# Designing a minibinder for a Rotaria long-chain-fatty-acid--CoA ligase

Target sequence: MIHEIGSGMVHMGLKKSNETLVGIYASANVHYALLLYASWPFSFVPVGIYDSLGIDAVRYITKHANLKIIFADNMQRVKNLIEYRESTSTLETIVSLLEPSFSLIEQAKSKGIQLITYDELIKMGRNNPTEPQPPQPTDTALILYTSGTTGDPKGNIIISFFIIQAN

Starting binder: RRRRRAVVFDPADADDDPDESSEQQMARMFGELLERALPRRRRRGAGILRRFLAKVFAPFLEEARRLPDRRVLFTLRV

Co-folded model of the target and the binder:
């Protein structure tokens, strides 16, 4: 499953690179962890988006990180991404963890956004497997945006991690 | 210029409390790391971020415990 998710993202047009950012607009759960594990073998950098930063933060982070793809775990988050898409947004694809209504798919399409399901992405990866391109130890693994003292989400935390063999 | 802090974490050394869950261990580790890495003015969100990171990395810790001669280097840049 992990390899299928990552391969699906490459099939959707994401370059295997530590310059490739992947938005995750979801609560922390097992699916969130799977998206991290699916991203890292291809050097993708997950970018966390939370509701606690407010709706303006969703729009800000999408533009600031030049996100082309965002995973959303519920329909309200999918609706938020469609409603707040600006004409200069880089967002091309929303991957819904839940089945969206036909009406919502058409709304996304009318704004130039492809709305697909998580299962559709996995199927693409299963049918189009590709070689991983793992990151270097100092490469970025995760970006999280924080609210400052004023609630402005302009601060971020860049996390790297690497498994070291202890011999 | 970003502030940088790092910790080497050994998942085999669950040494303080054997009843502590993987999520609790990660929360404690990230709490300490965030406290060292974040300037005082940005620490207001650290509790939420600590819990978020703990939930995200707890399954990783469970998996890493199956690799007893492995350690994990975590680096934060702010």
């Amino acid at each position: 499953m992990i390899h299928e998710i990552g391969s699906g993202m490459v099939h959707m047009g994401l370059k295997k690179s530590n310059e490739t950012l992947v938005g995750i607009y979801a609560s922390a759960n097992v699916h969130y962890a799977l998206l991290l594990y699916a991203s890292w073998p291809f050097s993708f950098v997950p970018v966390g988006i939370y509701d606690s930063l407010g709706i303006d933060a969703v729009r800000y982070i999408t533009k600031h990180a030049n996100l082309k793809i965002i995973f959303a775990d519920n329909m309200q988050r999918v609706k938020n991404l469609i409603e707040y898409r600006e004409s200069t947004s880089t967002l091309e694809t929303i991957v819904s963890l839940l089945e969206p209504s036909f009406s919502l798919i058409e709304q996304a399409k009318s704004k130039g956004i492809q709305l697909i399901t998580y299962d559709e992405l996995i199927k693409m990866g299963r049918n189009n497997p590709t070689e991983p391109q793992p990151p270097q130890p100092t490469d970025t693994a995760l970006i999280l945006y924080t609210s400052g003292t004023t609630g402005d989400p302009k601060g971020n935390i860049i996390i790297s991690f690497f498994i070291i063999q202890a011999n | 210029r970003r502030r940088r802090r790092a910790v080497v974490f050994d998942p085999a050394d669950a040494d303080d409390d054997p009843d502590e869950s993987s999520e609790q261990q990660m929360a404690r580790m990230f709490g300490e790391l965030l406290e060292r890495a974040l300037p005082r003015r940005r620490r207001r969100g650290a509790g939420i971020l600590r819990r978020f990171l703990a939930k995200v990395f707890a399954p990783f810790l469970e998996e890493a415990r199956r690799l007893p001669d492995r350690r994990v280097l975590f680096t934060l840049r702010v």

Nothing here was tested at the bench: all structures and effects on binding are a model's predictions.

## The binder's pairing strand and its surroundings

Q: The starting binder is our baseline. Its Arg70 rests against target Ile163 and Gln165, and its Thr75 pairs backbones with target Ser160. Is complex formation predicted to be favoured or disfavoured by R70G/T75V?

A: Strongly disfavoured, with no reliable binding pose. Glycine removes a packing side chain and may loosen the strand, but either mutation could be responsible.

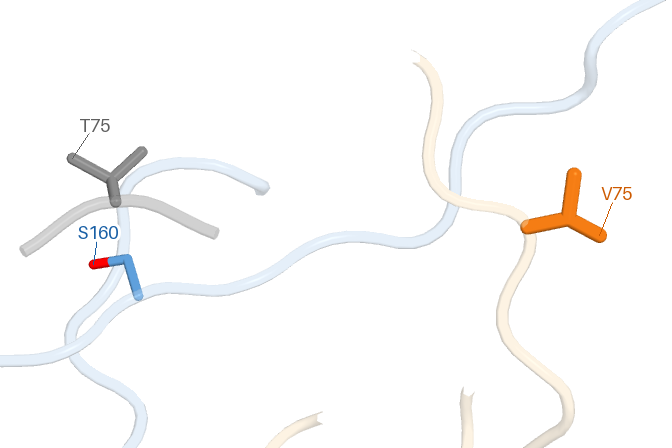
T75V beside target Ser160, with the variant overlaid on the earlier pose (old side chain gray, new orange, target blue). Here and below, any dashes link polar atoms that lie close in one sampled model; the text goes by what most predictions agree on, which may be fewer bonds.

Q: Binder Leu34 grazes target Ile157, and binder Arg41 grazes target Thr149. Would L34H/R41K strengthen the modelled grip?

A: No, it weakens it greatly, and the model cannot place the binder confidently. Such faint original contacts do not explain the loss.

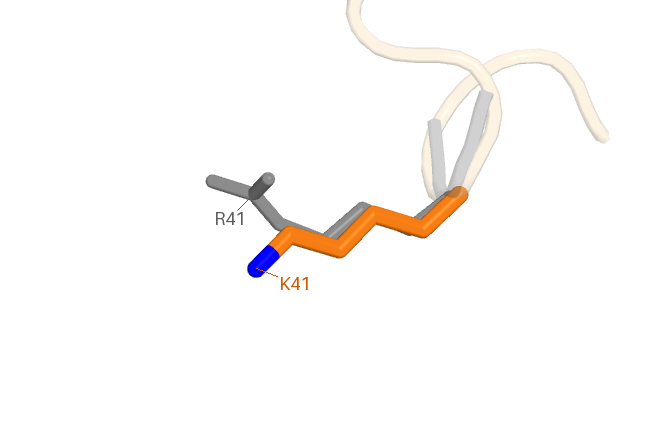
R41K, with no target residue close enough to draw.

Q: Binder Leu73 pairs backbones with target Phe162 and leans on target Ile164. Does L73Y reduce predicted binding?

A: Yes, it reduces it, and the pose becomes uncertain. Tyrosine's larger, polar-tipped ring may fit less well against that isoleucine.

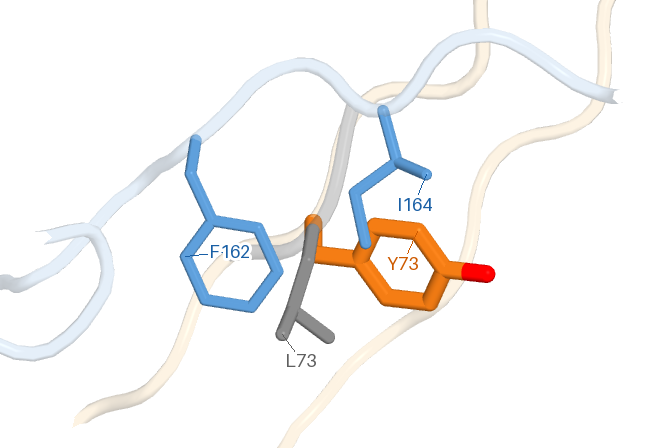
L73Y with target Phe162 and Ile164.

Q: Binder Arg42 brushes target Asn156, and binder Arg70 meets target Ile163 and Gln165. Binder Phe57 and Phe74 both touch target Phe161, with Phe57 also reaching target Trp40. Is R42Y/F57R/R70K/F74Y predicted to bind more tightly than the baseline?

A: No, far less tightly, with no dependable pose. Burying arginine's charge among aromatic rings is a plausible cause, though this round cannot isolate it.

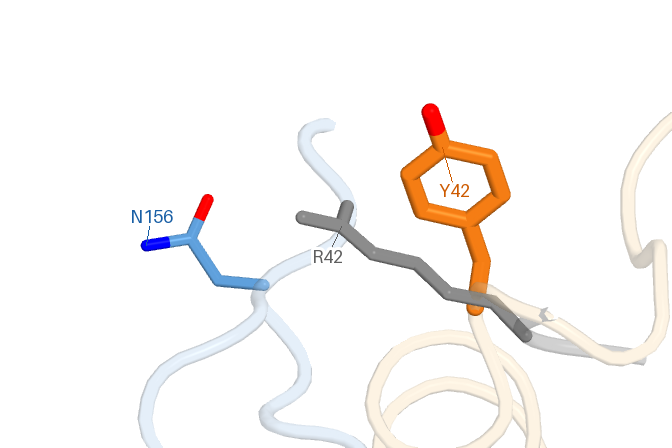
R42Y near target Asn156, overlaid on the earlier pose.

Q: Binder Arg77 pairs backbones with target Ile158, while binder Val78 just reaches target Asn156. Does the model favour or disfavour the complex after R77E/V78F?

A: It disfavours it, and finds no convincing pose. Either the charge reversal or the added bulk might unsettle the strand's end.

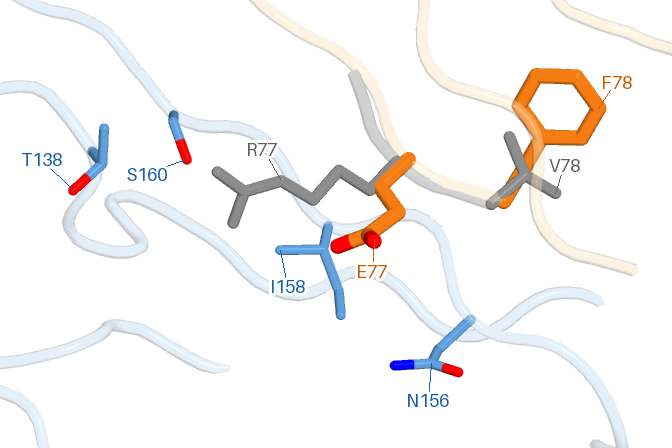
R77E/V78F with target Thr138, Asn156, Ile158 and Ser160.

## The binder's helices and the strand beside them

Q: Binder Met26 has no lasting target contact, and binder Val78 only skims target Asn156. Would M26A/V78A strengthen the predicted grip?

A: Yes, it strengthens it, and this becomes the baseline. Ala26 stays clear of the target and Ala78 still skims its Asn156, so contacts do not account for the gain.

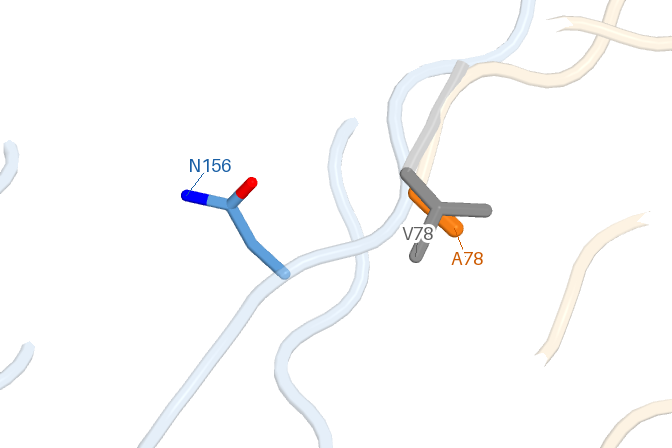
V78A near target Asn156.

Q: Binder Ala64, in the third helix, makes no regular contact with the target. Does A64L reduce computed binding?

A: No, it increases it, and the mutation is kept. Leu64 makes no regular contact either, but binder Lys55 and Phe60 now settle against target Ala28 and Tyr37, respectively. Perhaps leucine helps seat the helix.

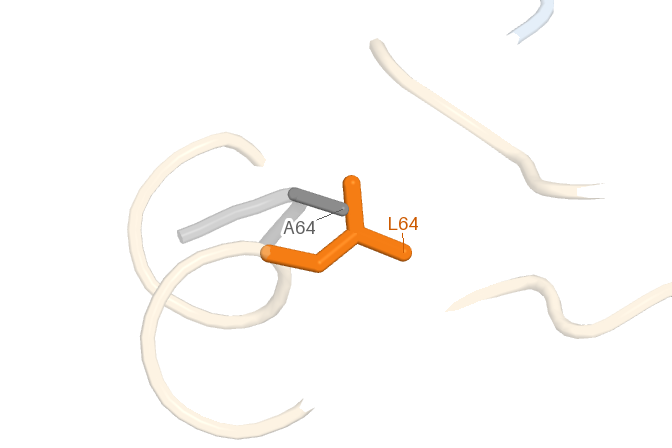
A64L, with no target residue within drawing range.

Q: Binder Leu76 nestles against target Ile157 and Ile159. Is the L76I variant expected to bind more tightly than the baseline?

A: No, about as tightly, so the baseline stands. Isoleucine packs against only target Ile159 here, but its similar size and hydrophobicity seem sufficient.

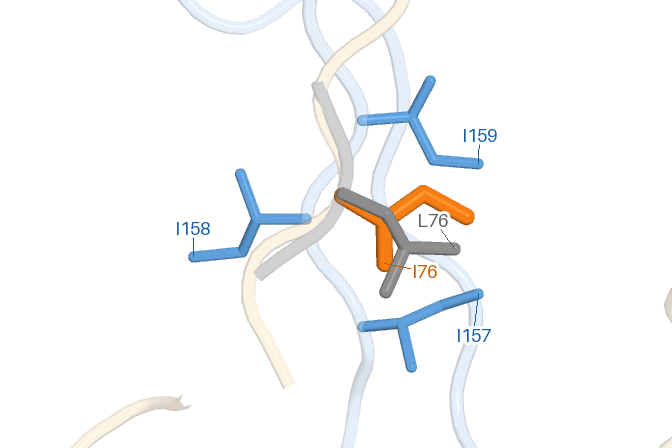
L76I with target Ile157, Ile158 and Ile159.

Q: Binder Arg2 hydrogen-bonds to target Asn156 and lies against target Ile158, while binder Arg41 has no stable contact. Binder Phe57 touches target Trp40 and Phe161, and binder Leu76 touches target Ile157 and Ile159. Is predicted complex formation favoured or disfavoured by R2G/R41Y/F57M/L76F?

A: Heavily disfavoured. In the binder, Gly2 and Tyr41 make no lasting contact, and Met57 merely grazes target Leu36, although Phe76 keeps both isoleucines. Other contacts come and go, but the losses at positions 2 and 57 are the likeliest causes.

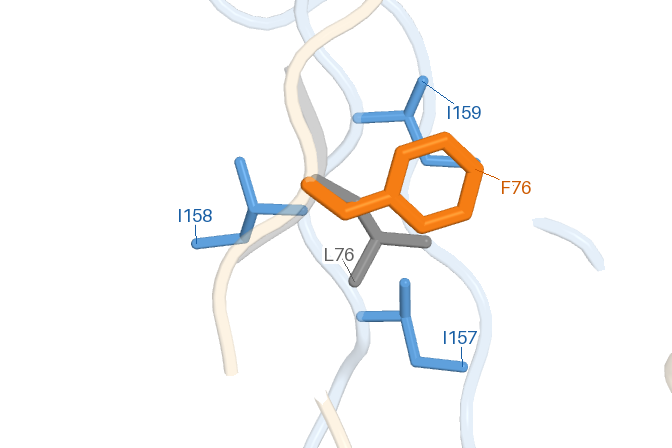
L76F with target Ile157, Ile158 and Ile159.

Q: Binder Ser22 and Glu35 have no regular target contacts. Binder Arg42 brushes target Thr146 and Gly155 through Ile157, and binder Leu76 meets target Ile157 and Ile159. Would S22I/E35R/R42E/L76I strengthen the modelled grip?

A: Yes, it strengthens it, and all four join the baseline. Binder Glu42 hydrogen-bonds to target Thr146, Ile76 touches both isoleucines, and Ile22 and Arg35 stay clear. Binder Leu64 now reaches target Ile163, and binder Arg70 hydrogen-bonds to target Gln165. A carboxylate suits threonine's hydroxyl, and L76I alone changed little, but no single mutation can be credited.

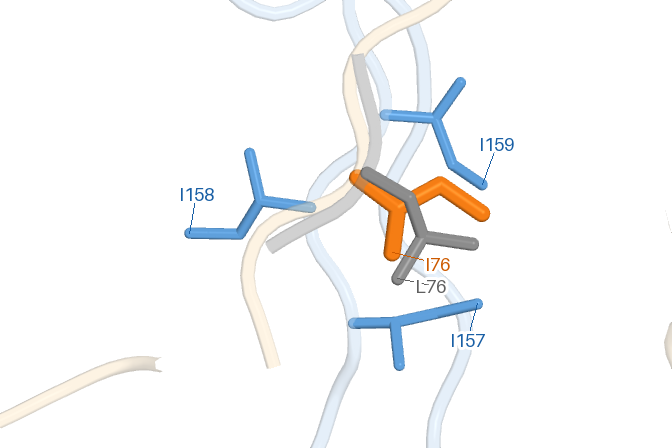
L76I among target Ile157, Ile158 and Ile159.

## Around the target's aromatic and aliphatic patches

Q: Binder Phe60 lies against target Tyr37, Phe161 and Ile163, and its backbone hydrogen-bonds to that tyrosine. Does F60L reduce predicted binding?

A: No, binding holds, and the baseline is unchanged. Leucine keeps everything but target Ile163, so a smaller hydrophobe apparently suffices. Binder Arg70's bond to target Gln165 also disappears, with little evident cost.

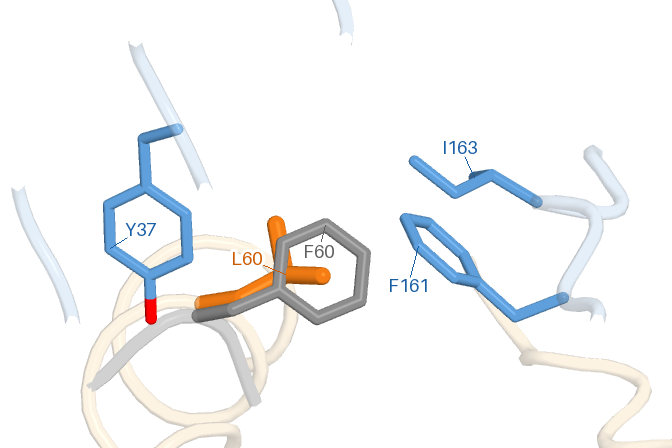
F60L with target Tyr37, Phe161 and Ile163.

Q: Binder Phe74 rests on target Phe161, and binder Thr75 pairs backbones with target Ser160. Is F74L/T75M predicted to bind more tightly than the baseline?

A: No, much less tightly. Both contacts survive, and Met75 adds packing against the serine. However, binder Arg2, Val56 and Arg70 lose hydrogen bonds to target Asn156, Tyr37 and Gln165, respectively. Losing the ring or the strand-friendly threonine may shift the whole fit.

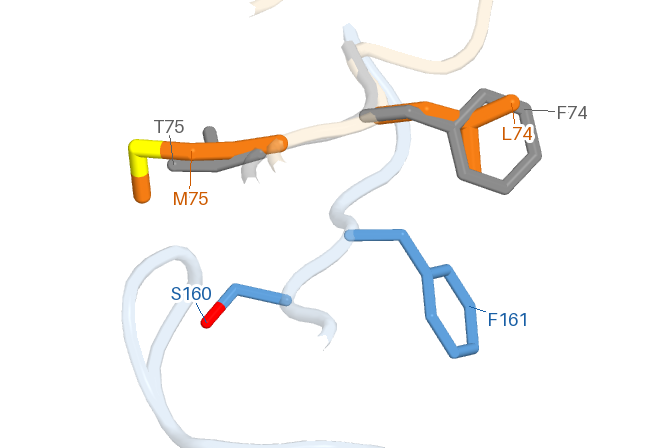
F74L/T75M with target Ser160 and Phe161.

Q: Binder Ile48 only just reaches target Ser52. Is the modelled complex favoured or disfavoured by I48V?

A: Neither; formation is essentially unaffected, and the baseline stays. Valine makes the same glancing contact, suggesting a peripheral position. Binder Arg70 again lets go of its bond to target Gln165.

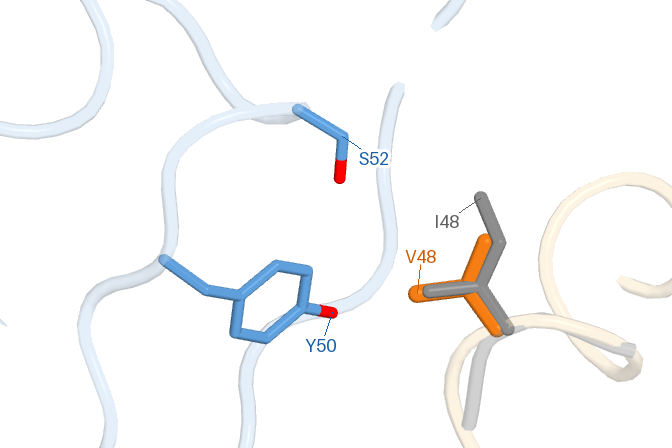
I48V with target Tyr50 and Ser52.

Q: Binder Leu49 sits against target Tyr50 and Leu144. On the binder's strand, Arg70, Phe74 and Thr75 engage target Gln165, Phe161 and Ser160, respectively. Would L49F/R70G/F74L/T75I strengthen the predicted grip?

A: No, it weakens it sharply, leaving no trustworthy pose. The three strand positions all featured in earlier large losses, so L49F itself cannot be judged.

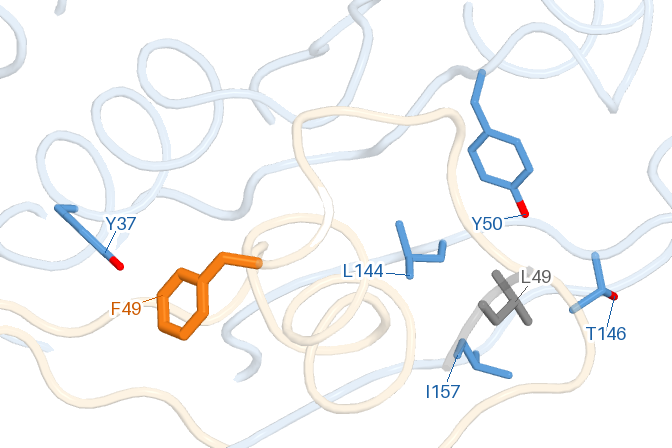
L49F, overlaid on the earlier pose, with target Tyr37, Tyr50, Leu144, Thr146 and Ile157.

Q: Binder Phe74 meets the ring of target Phe161. Does F74K reduce computed binding?

A: Yes, drastically, and the binder has no clear placement. Lysine probably brings charge into a hydrophobic cluster. Variants carrying tyrosine or leucine here also fared badly, hinting at a need for a nonpolar ring, though those carried other mutations.

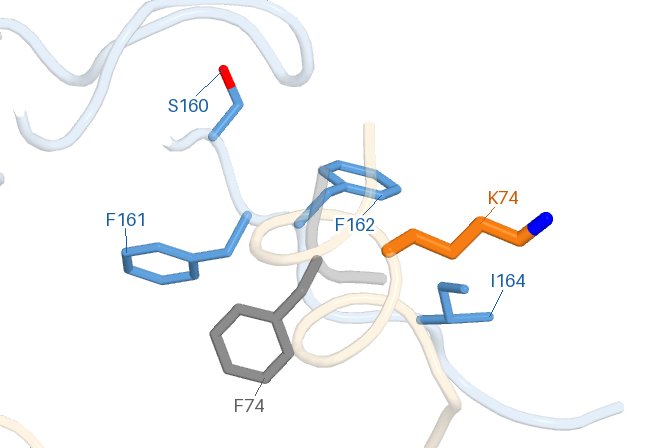
F74K, overlaid on the earlier pose, with target Ser160, Phe161, Phe162 and Ile164.

## Along target residues 156 to 159

Q: Binder Arg2 hydrogen-bonds to target Asn156, including its backbone, and lies across target Ile158. Is the R2E variant expected to bind more tightly than the baseline?

A: No, far less tightly. Glutamate holds none of those contacts, presumably because it is shorter and cannot donate hydrogen bonds as arginine does.

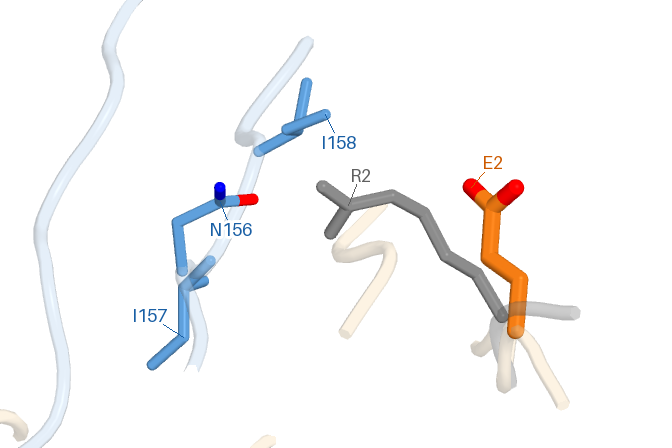
R2E with target Asn156, Ile157 and Ile158.

Q: Take the same binder Arg2, with its hold on target Asn156 and Ile158. Is predicted complex formation favoured or disfavoured by R2A?

A: Disfavoured, though less severely than with glutamate. Alanine also loses these contacts, and in both variants a new contact between binder Leu38 and target Ile157 fails to compensate. Arginine itself therefore seems to help, with negative charge adding a further penalty.

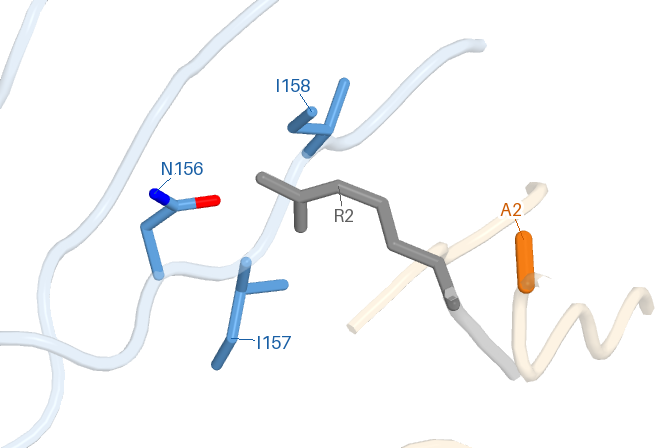
R2A with target Asn156, Ile157 and Ile158.

Q: Binder Ile76 presses against target Ile157 and Ile159. Would I76V strengthen the modelled grip?

A: No, binding stays roughly where it was, so isoleucine remains. Valine only brushes target Ile157 through Ile159, suggesting that close packing is not critical here.

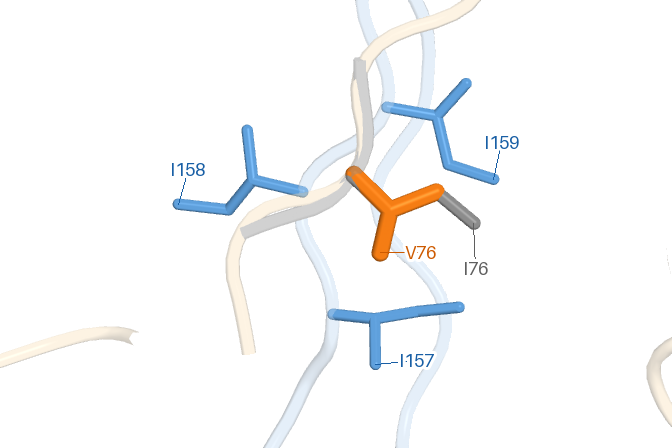
I76V with target Ile157, Ile158 and Ile159.

## What this target wants

The best design carries S22I/M26A/E35R/R42E/A64L/L76I/V78A. It has a confidently modelled interface and is predicted to bind far better than the starting binder.

Final sequence: RRRRRAVVFDPADADDDPDESIEQQAARMFGELLRRALPRRERRGAGILRRFLAKVFAPFLEELRRLPDRRVLFTIRA

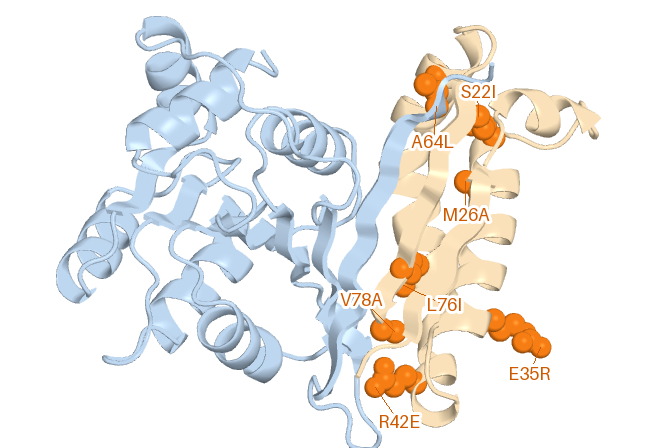
The final complex, with the target pale blue, the binder pale orange and side chains that differ from the start as orange spheres.

The predictions favour a binder strand whose Arg71, Leu73, Thr75 and Arg77 pair backbones with target Ile164, Phe162, Ser160 and Ile158. Beside it, they favour a hydrophobic helix face, with binder Leu49, Phe52, Leu53, Val56 and Phe57 covering target Tyr32, Leu36, Trp40, Leu144, Ile159 and Phe161, although none of these five was varied alone.

Single mutations give the firmest support to binder Phe74 against target Phe161, Arg2 donating hydrogen bonds to target Asn156, and leucine at binder positions 64 and 73. Binder Glu42, bonded to target Thr146, is promising but arrived with other changes. Modest hydrophobic swaps are tolerated at binder positions 48, 60 and 76.

The predictions argue against charge at binder position 74, tyrosine at 73, and shortening Arg2 or reversing its charge. They also suggest caution at binder Phe57 and Thr75, and with glycine at 70, although that evidence comes only from combined mutations.